The target is a bacterial toxin of the HicA family, part of a type II toxin-antitoxin system. Its site consists of beta strands and adjoining loops, and the binder is an antibody Fv.

Target sequence: MKAADVITSLEGAGWVEVRQAGSHKQFKHPTNPNVVTVPVHGSRDLPIGTLKSIERKSGLTLRP

Starting Fv: VH: QVQLVQSGAEVKKPGASVKVSCKAFGYTFTDHEIHWVRQAPGQGLEWVGWIDPKGGDTNYAQKFQGRVTMTRDTSISTAYMELSRLRSDDTAVYYCARDDSNRLIIDIWGQGTMVTVSS VL: DIQMTQSPSSVSASVGDRVTIACRASESIYNFLNWYQQRPGKAPQLLIYAASTLQSGVPSRFSGSGSGTDFTLTINSLQPEDFATYYCQQDYGKPETFGGGTKLEIK

Residues are numbered sequentially along each chain, not by an antibody convention. The target's strands carry nonpolar V16, V18 and A21, polar Q20 and Q26, and positively charged R19 and K28, while its loops add G22, H29, P30 and V35. All structures and binding outcomes here are computed predictions, not measurements. Each variant is built on and compared with the reference, the best design so far, initially the starting Fv.

Does light-chain F32R do anything to binding at all?

Prediction: Yes, it is expected to weaken it. In CDR-L1, F32 rests against target V16, V18, K28 and H29. Arginine replaces its ring with a positive charge, probably a poor match for valines and a lysine. The variant has no reliable modelled pose, so its contacts are unknown.

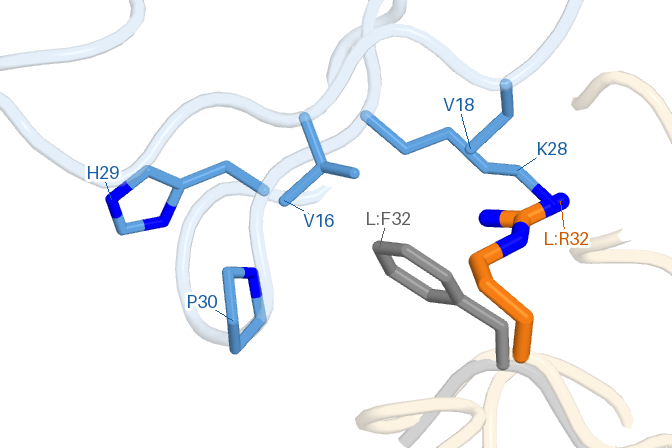
Light-chain F32R laid onto the reference pose, with the old side chain gray, the new one orange, and target V16, V18, K28, H29 and P30 blue. Each close-up shows one of several predicted models, with close polar atoms joined by dashes; some don't hold up in repeat predictions, and the text doesn't count them.

Does heavy-chain L104V confer improved recognition of the target?

Prediction: No, modelled recognition worsens. L104, in CDR-H3, lies against target R19, Q26, K28 and V35 and makes a backbone hydrogen bond to K28. The shorter valine may not span this patch, though the variant cannot be placed with confidence.

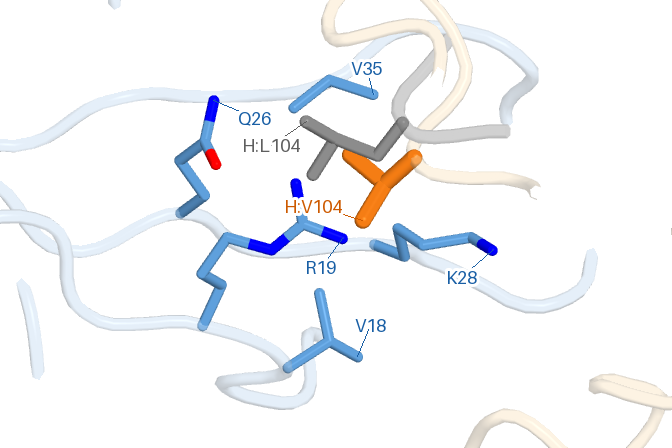
Heavy-chain L104V with target V18, R19, Q26, K28 and V35.

What does heavy-chain L104D do to affinity for the target?

Prediction: It reduces the computed affinity. Aspartate might seem a natural partner for target R19 and K28, but no dependable pose emerges. Both residues have long hydrocarbon stems, which leucine plausibly covers better than a small charged group can.

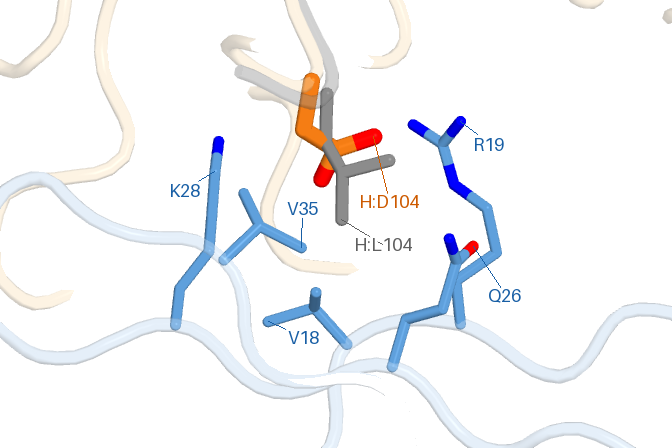
Heavy-chain L104D laid onto the reference pose, beside target V18, R19, Q26, K28 and V35.

Could you say whether light-chain D91Y is a favourable change for binding?

Prediction: No, it is predicted to be unfavourable. D91, in CDR-L3, forms a salt bridge with target K28. The new contacts are uncertain, but bulky, neutral tyrosine cannot keep that charge pair, which likely accounts for the loss.

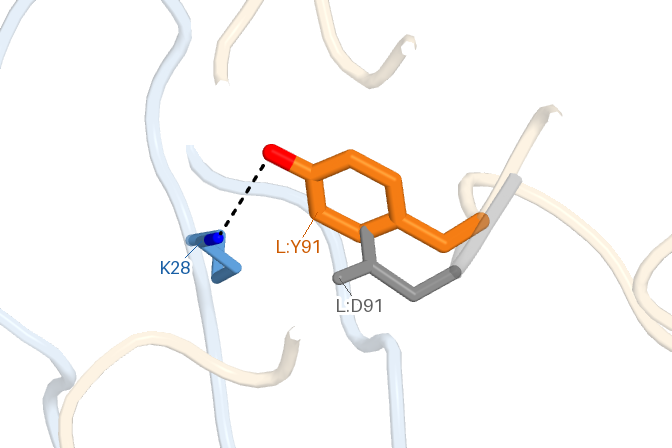
Light-chain D91Y with target K28.

Does light-chain F32L/Y92K have any effect on binding?

Prediction: Yes, modelled binding weakens. Both F32 and Y92, the latter in CDR-L3, touch target V16 in the reference. Removing two rings and adding a charge may leave that nonpolar area poorly covered. The pose is unresolved, and neither mutation can be blamed alone.

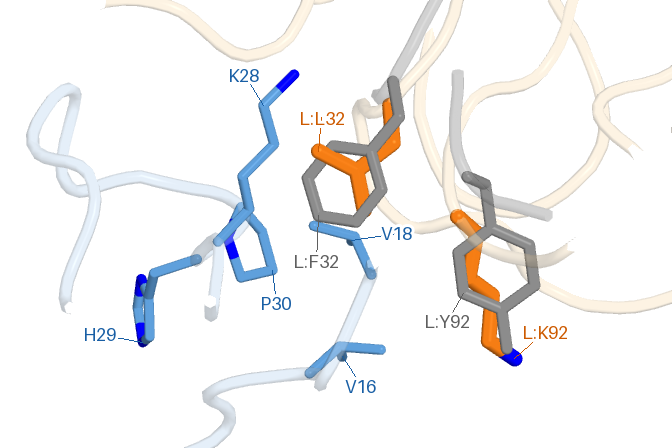
Light-chain F32L/Y92K with target V16, V18, K28, H29 and P30.

Does heavy-chain D52N/L104Y improve recognition of the target?

Prediction: No, recognition is expected to worsen. D52, in CDR-H2, only grazes target A21, whereas L104 is closely engaged. Tyrosine's bulk or hydroxyl may fit badly here, but the lost charge at heavy-chain 52 could also matter, and there is no trustworthy pose to consult.

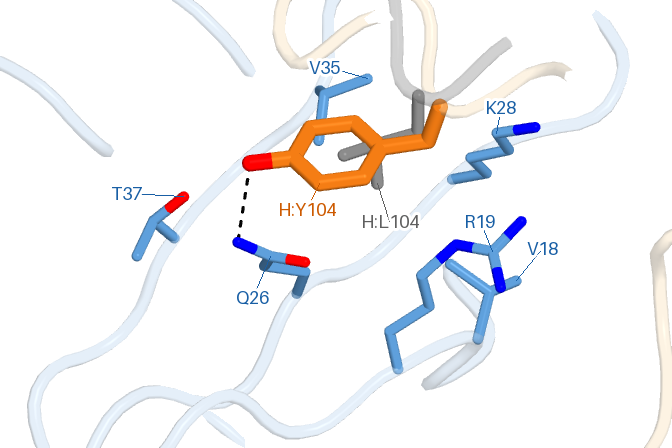
Heavy-chain L104Y with target V18, R19, Q26, K28, V35 and T37.

What does heavy-chain I105P do to affinity?

Prediction: It lowers the predicted affinity. I105 hardly reaches target K28 and the variant's placement is uncertain, so contacts explain little. Proline restricts the backbone and may distort CDR-H3 next to heavy-chain L104.

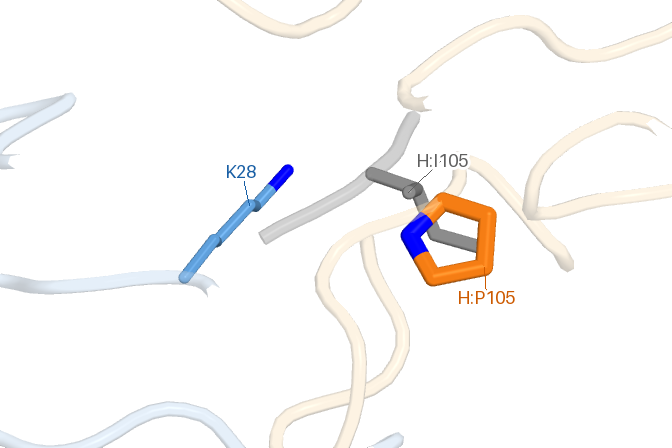
Heavy-chain I105P with target K28.

Is heavy-chain D57Y a favourable change for binding the target?

Prediction: It is computed to be neutral, neither favourable nor harmful. D57, in CDR-H2, just brushes target G22, while tyrosine settles against A21 and G22. The added contact brings no clear gain, so the starting Fv remains the reference.

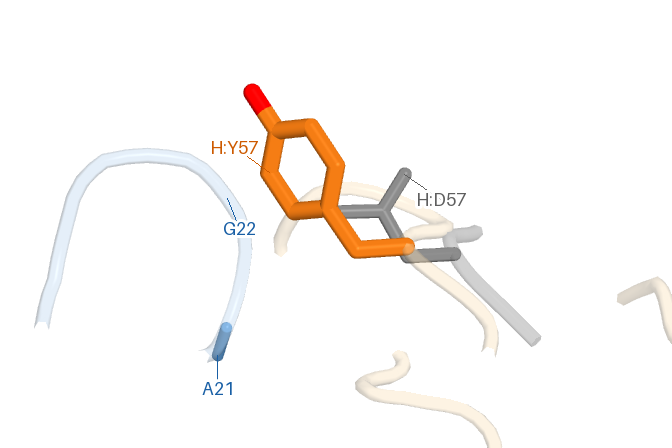
Heavy-chain D57Y with target A21 and G22.

Does heavy-chain L104F do anything to binding?

Prediction: Yes, it weakens predicted binding. Phenylalanine is nonpolar like leucine, but larger and more rigid. In this reference the ring may be hard to accommodate among target R19, Q26, K28 and V35, although no convincing pose is available to show it.

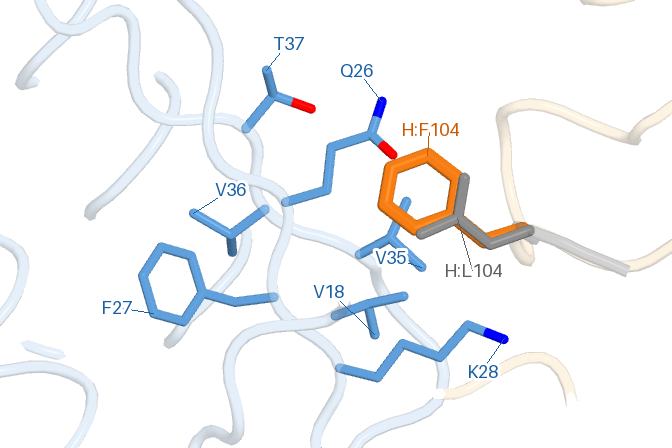
Heavy-chain L104F with target V18, Q26, F27, K28, V35, V36 and T37.

Does heavy-chain E33M confer improved recognition?

Prediction: Yes, modelled recognition improves greatly. E33, in CDR-H1, forms a salt bridge with target R19, and methionine instead packs against R19 and A21. In the starting Fv, heavy-chain D99 and light-chain E96 also pair with that arginine, so another acid may cost more to bury than it returns. This variant becomes the reference.

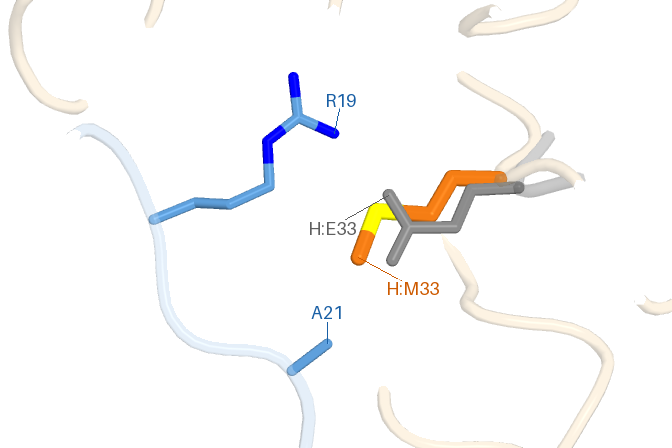
Heavy-chain E33M with target R19 and A21.

What does heavy-chain M33P do to affinity for the target?

Prediction: It reduces the expected affinity. Proline still meets target R19 but loses methionine's contact with A21. Its shorter reach or its constraint on the backbone could be responsible. The reference keeps M33.

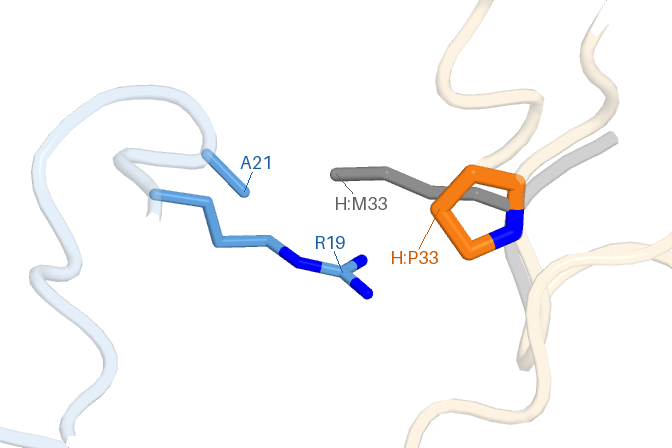
Heavy-chain M33P with target R19 and A21.

Could you say whether heavy-chain R103L/light-chain F32Y favours binding?

Prediction: No, it is predicted to be strongly unfavourable. R103, in CDR-H3, only skims target K28 and V35, while F32 sits against V16, V18, K28 and H29. The added hydroxyl may crowd that patch, or losing arginine may alter CDR-H3. The variant has no settled pose, and the two effects cannot be separated. Neither mutation is kept.

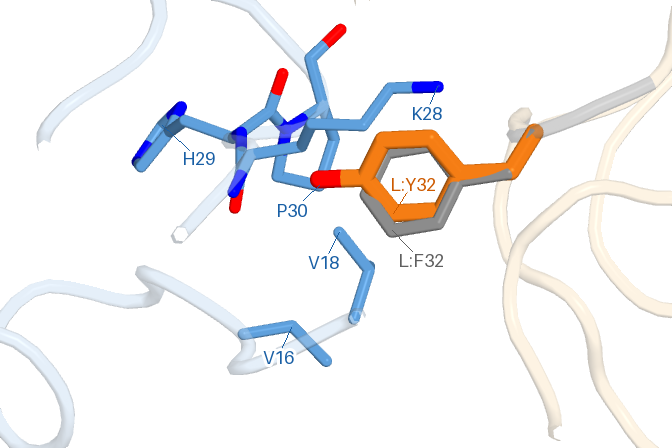
Light-chain F32Y laid onto the reference pose, beside target V16, V18, K28, H29 and P30.

Does light-chain Y92M make any difference to binding?

Prediction: Yes, it strengthens modelled binding. Tyrosine and methionine both lean on target V16, so the contacts alone do not explain the gain. A flexible, nonpolar side chain may simply fit the valine better. Y92M joins heavy-chain E33M in the reference.

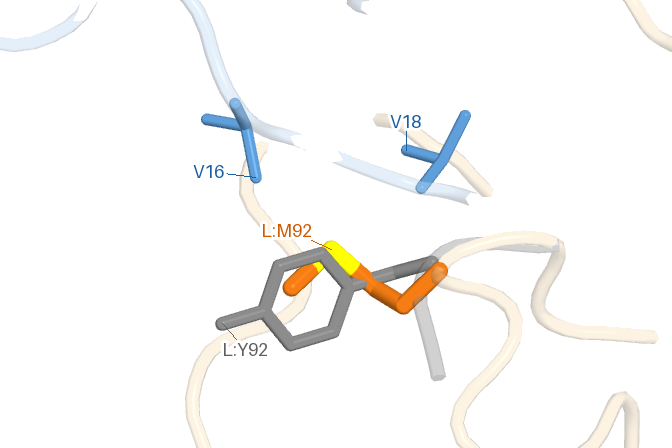
Light-chain Y92M with target V16 and V18.

Does heavy-chain L104F/light-chain Y30L improve recognition of the target?

Prediction: Yes, recognition is expected to improve. F104 keeps leucine's contacts with target R19, Q26, K28 and V35, including the backbone hydrogen bond to K28. In CDR-L1, L30 retains tyrosine's contact with target P30 but gives up V16.

L104F alone lowers predicted binding in the starting Fv, so its effect may depend on Y30L or the two methionines. Alternatively, Y30L may supply the gain despite it. Neither earns sole credit, and both enter the reference.

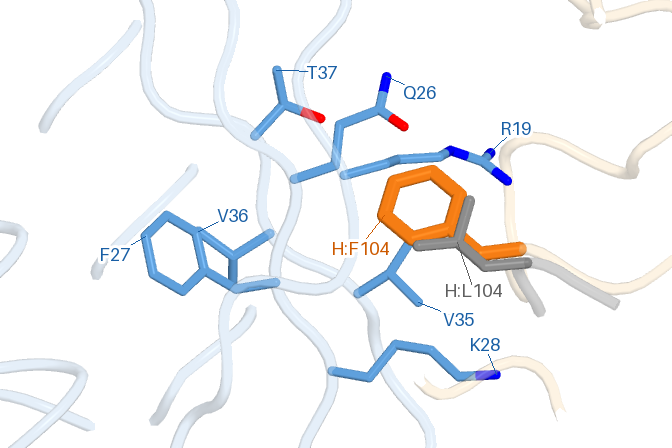
Heavy-chain L104F with target R19, Q26, F27, K28, V35, V36 and T37.

What does heavy-chain H35Y do to affinity?

Prediction: It leaves computed affinity about the same. H35, in CDR-H1, makes only marginal contact with target R19, whereas tyrosine hydrogen-bonds to it. The new bond may merely repay the cost of displacing water. The mutation is not carried forward.

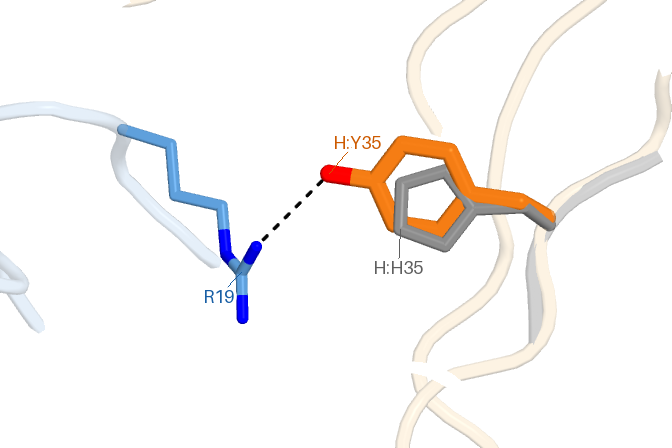
Heavy-chain H35Y with target R19.

The best design overall carries heavy-chain E33M/L104F and light-chain Y30L/Y92M. It is predicted to bind far better than the starting Fv, and its interface is modelled with confidence.

Final Fv: VH: QVQLVQSGAEVKKPGASVKVSCKAFGYTFTDHMIHWVRQAPGQGLEWVGWIDPKGGDTNYAQKFQGRVTMTRDTSISTAYMELSRLRSDDTAVYYCARDDSNRFIIDIWGQGTMVTVSS VL: DIQMTQSPSSVSASVGDRVTIACRASESILNFLNWYQQRPGKAPQLLIYAASTLQSGVPSRFSGSGSGTDFTLTINSLQPEDFATYYCQQDMGKPETFGGGTKLEIK

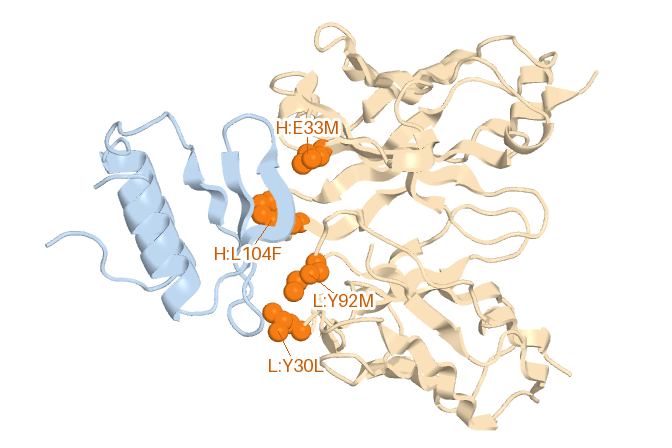
The whole final complex, with the target pale blue, the binder pale orange and the side chains that differ from the start as orange spheres.

The predictions favour a binder that gives each of the target's R19 and K28 an acidic partner and surrounds them with nonpolar side chains. Heavy-chain D99 pairs with R19, and light-chain D91 with K28. At heavy-chain 33, methionine is much preferred to a further acid. Heavy-chain 104 spans target R19, Q26, K28 and V35, hydrogen-bonds through the backbone, and suits a sizeable hydrophobic residue: leucine in the starting Fv, or phenylalanine alongside the other final mutations.

Across target V16, V18 and P30, the favoured light chain has phenylalanine at 32, methionine at 92 and, tested only in combination, leucine at 30. Light-chain N31 hydrogen-bonds to the backbone of target P30, and heavy-chain W50, D52 and D57 cover target Q20 to G22, though no variant establishes how much these contribute.

The predictions argue against valine or aspartate at heavy-chain 104, proline at heavy-chain 33 or 105, arginine at light-chain 32, and trading the acid at light-chain 91 for tyrosine. Extra contacts from tyrosine at heavy-chain 35 or 57 bring no clear predicted benefit.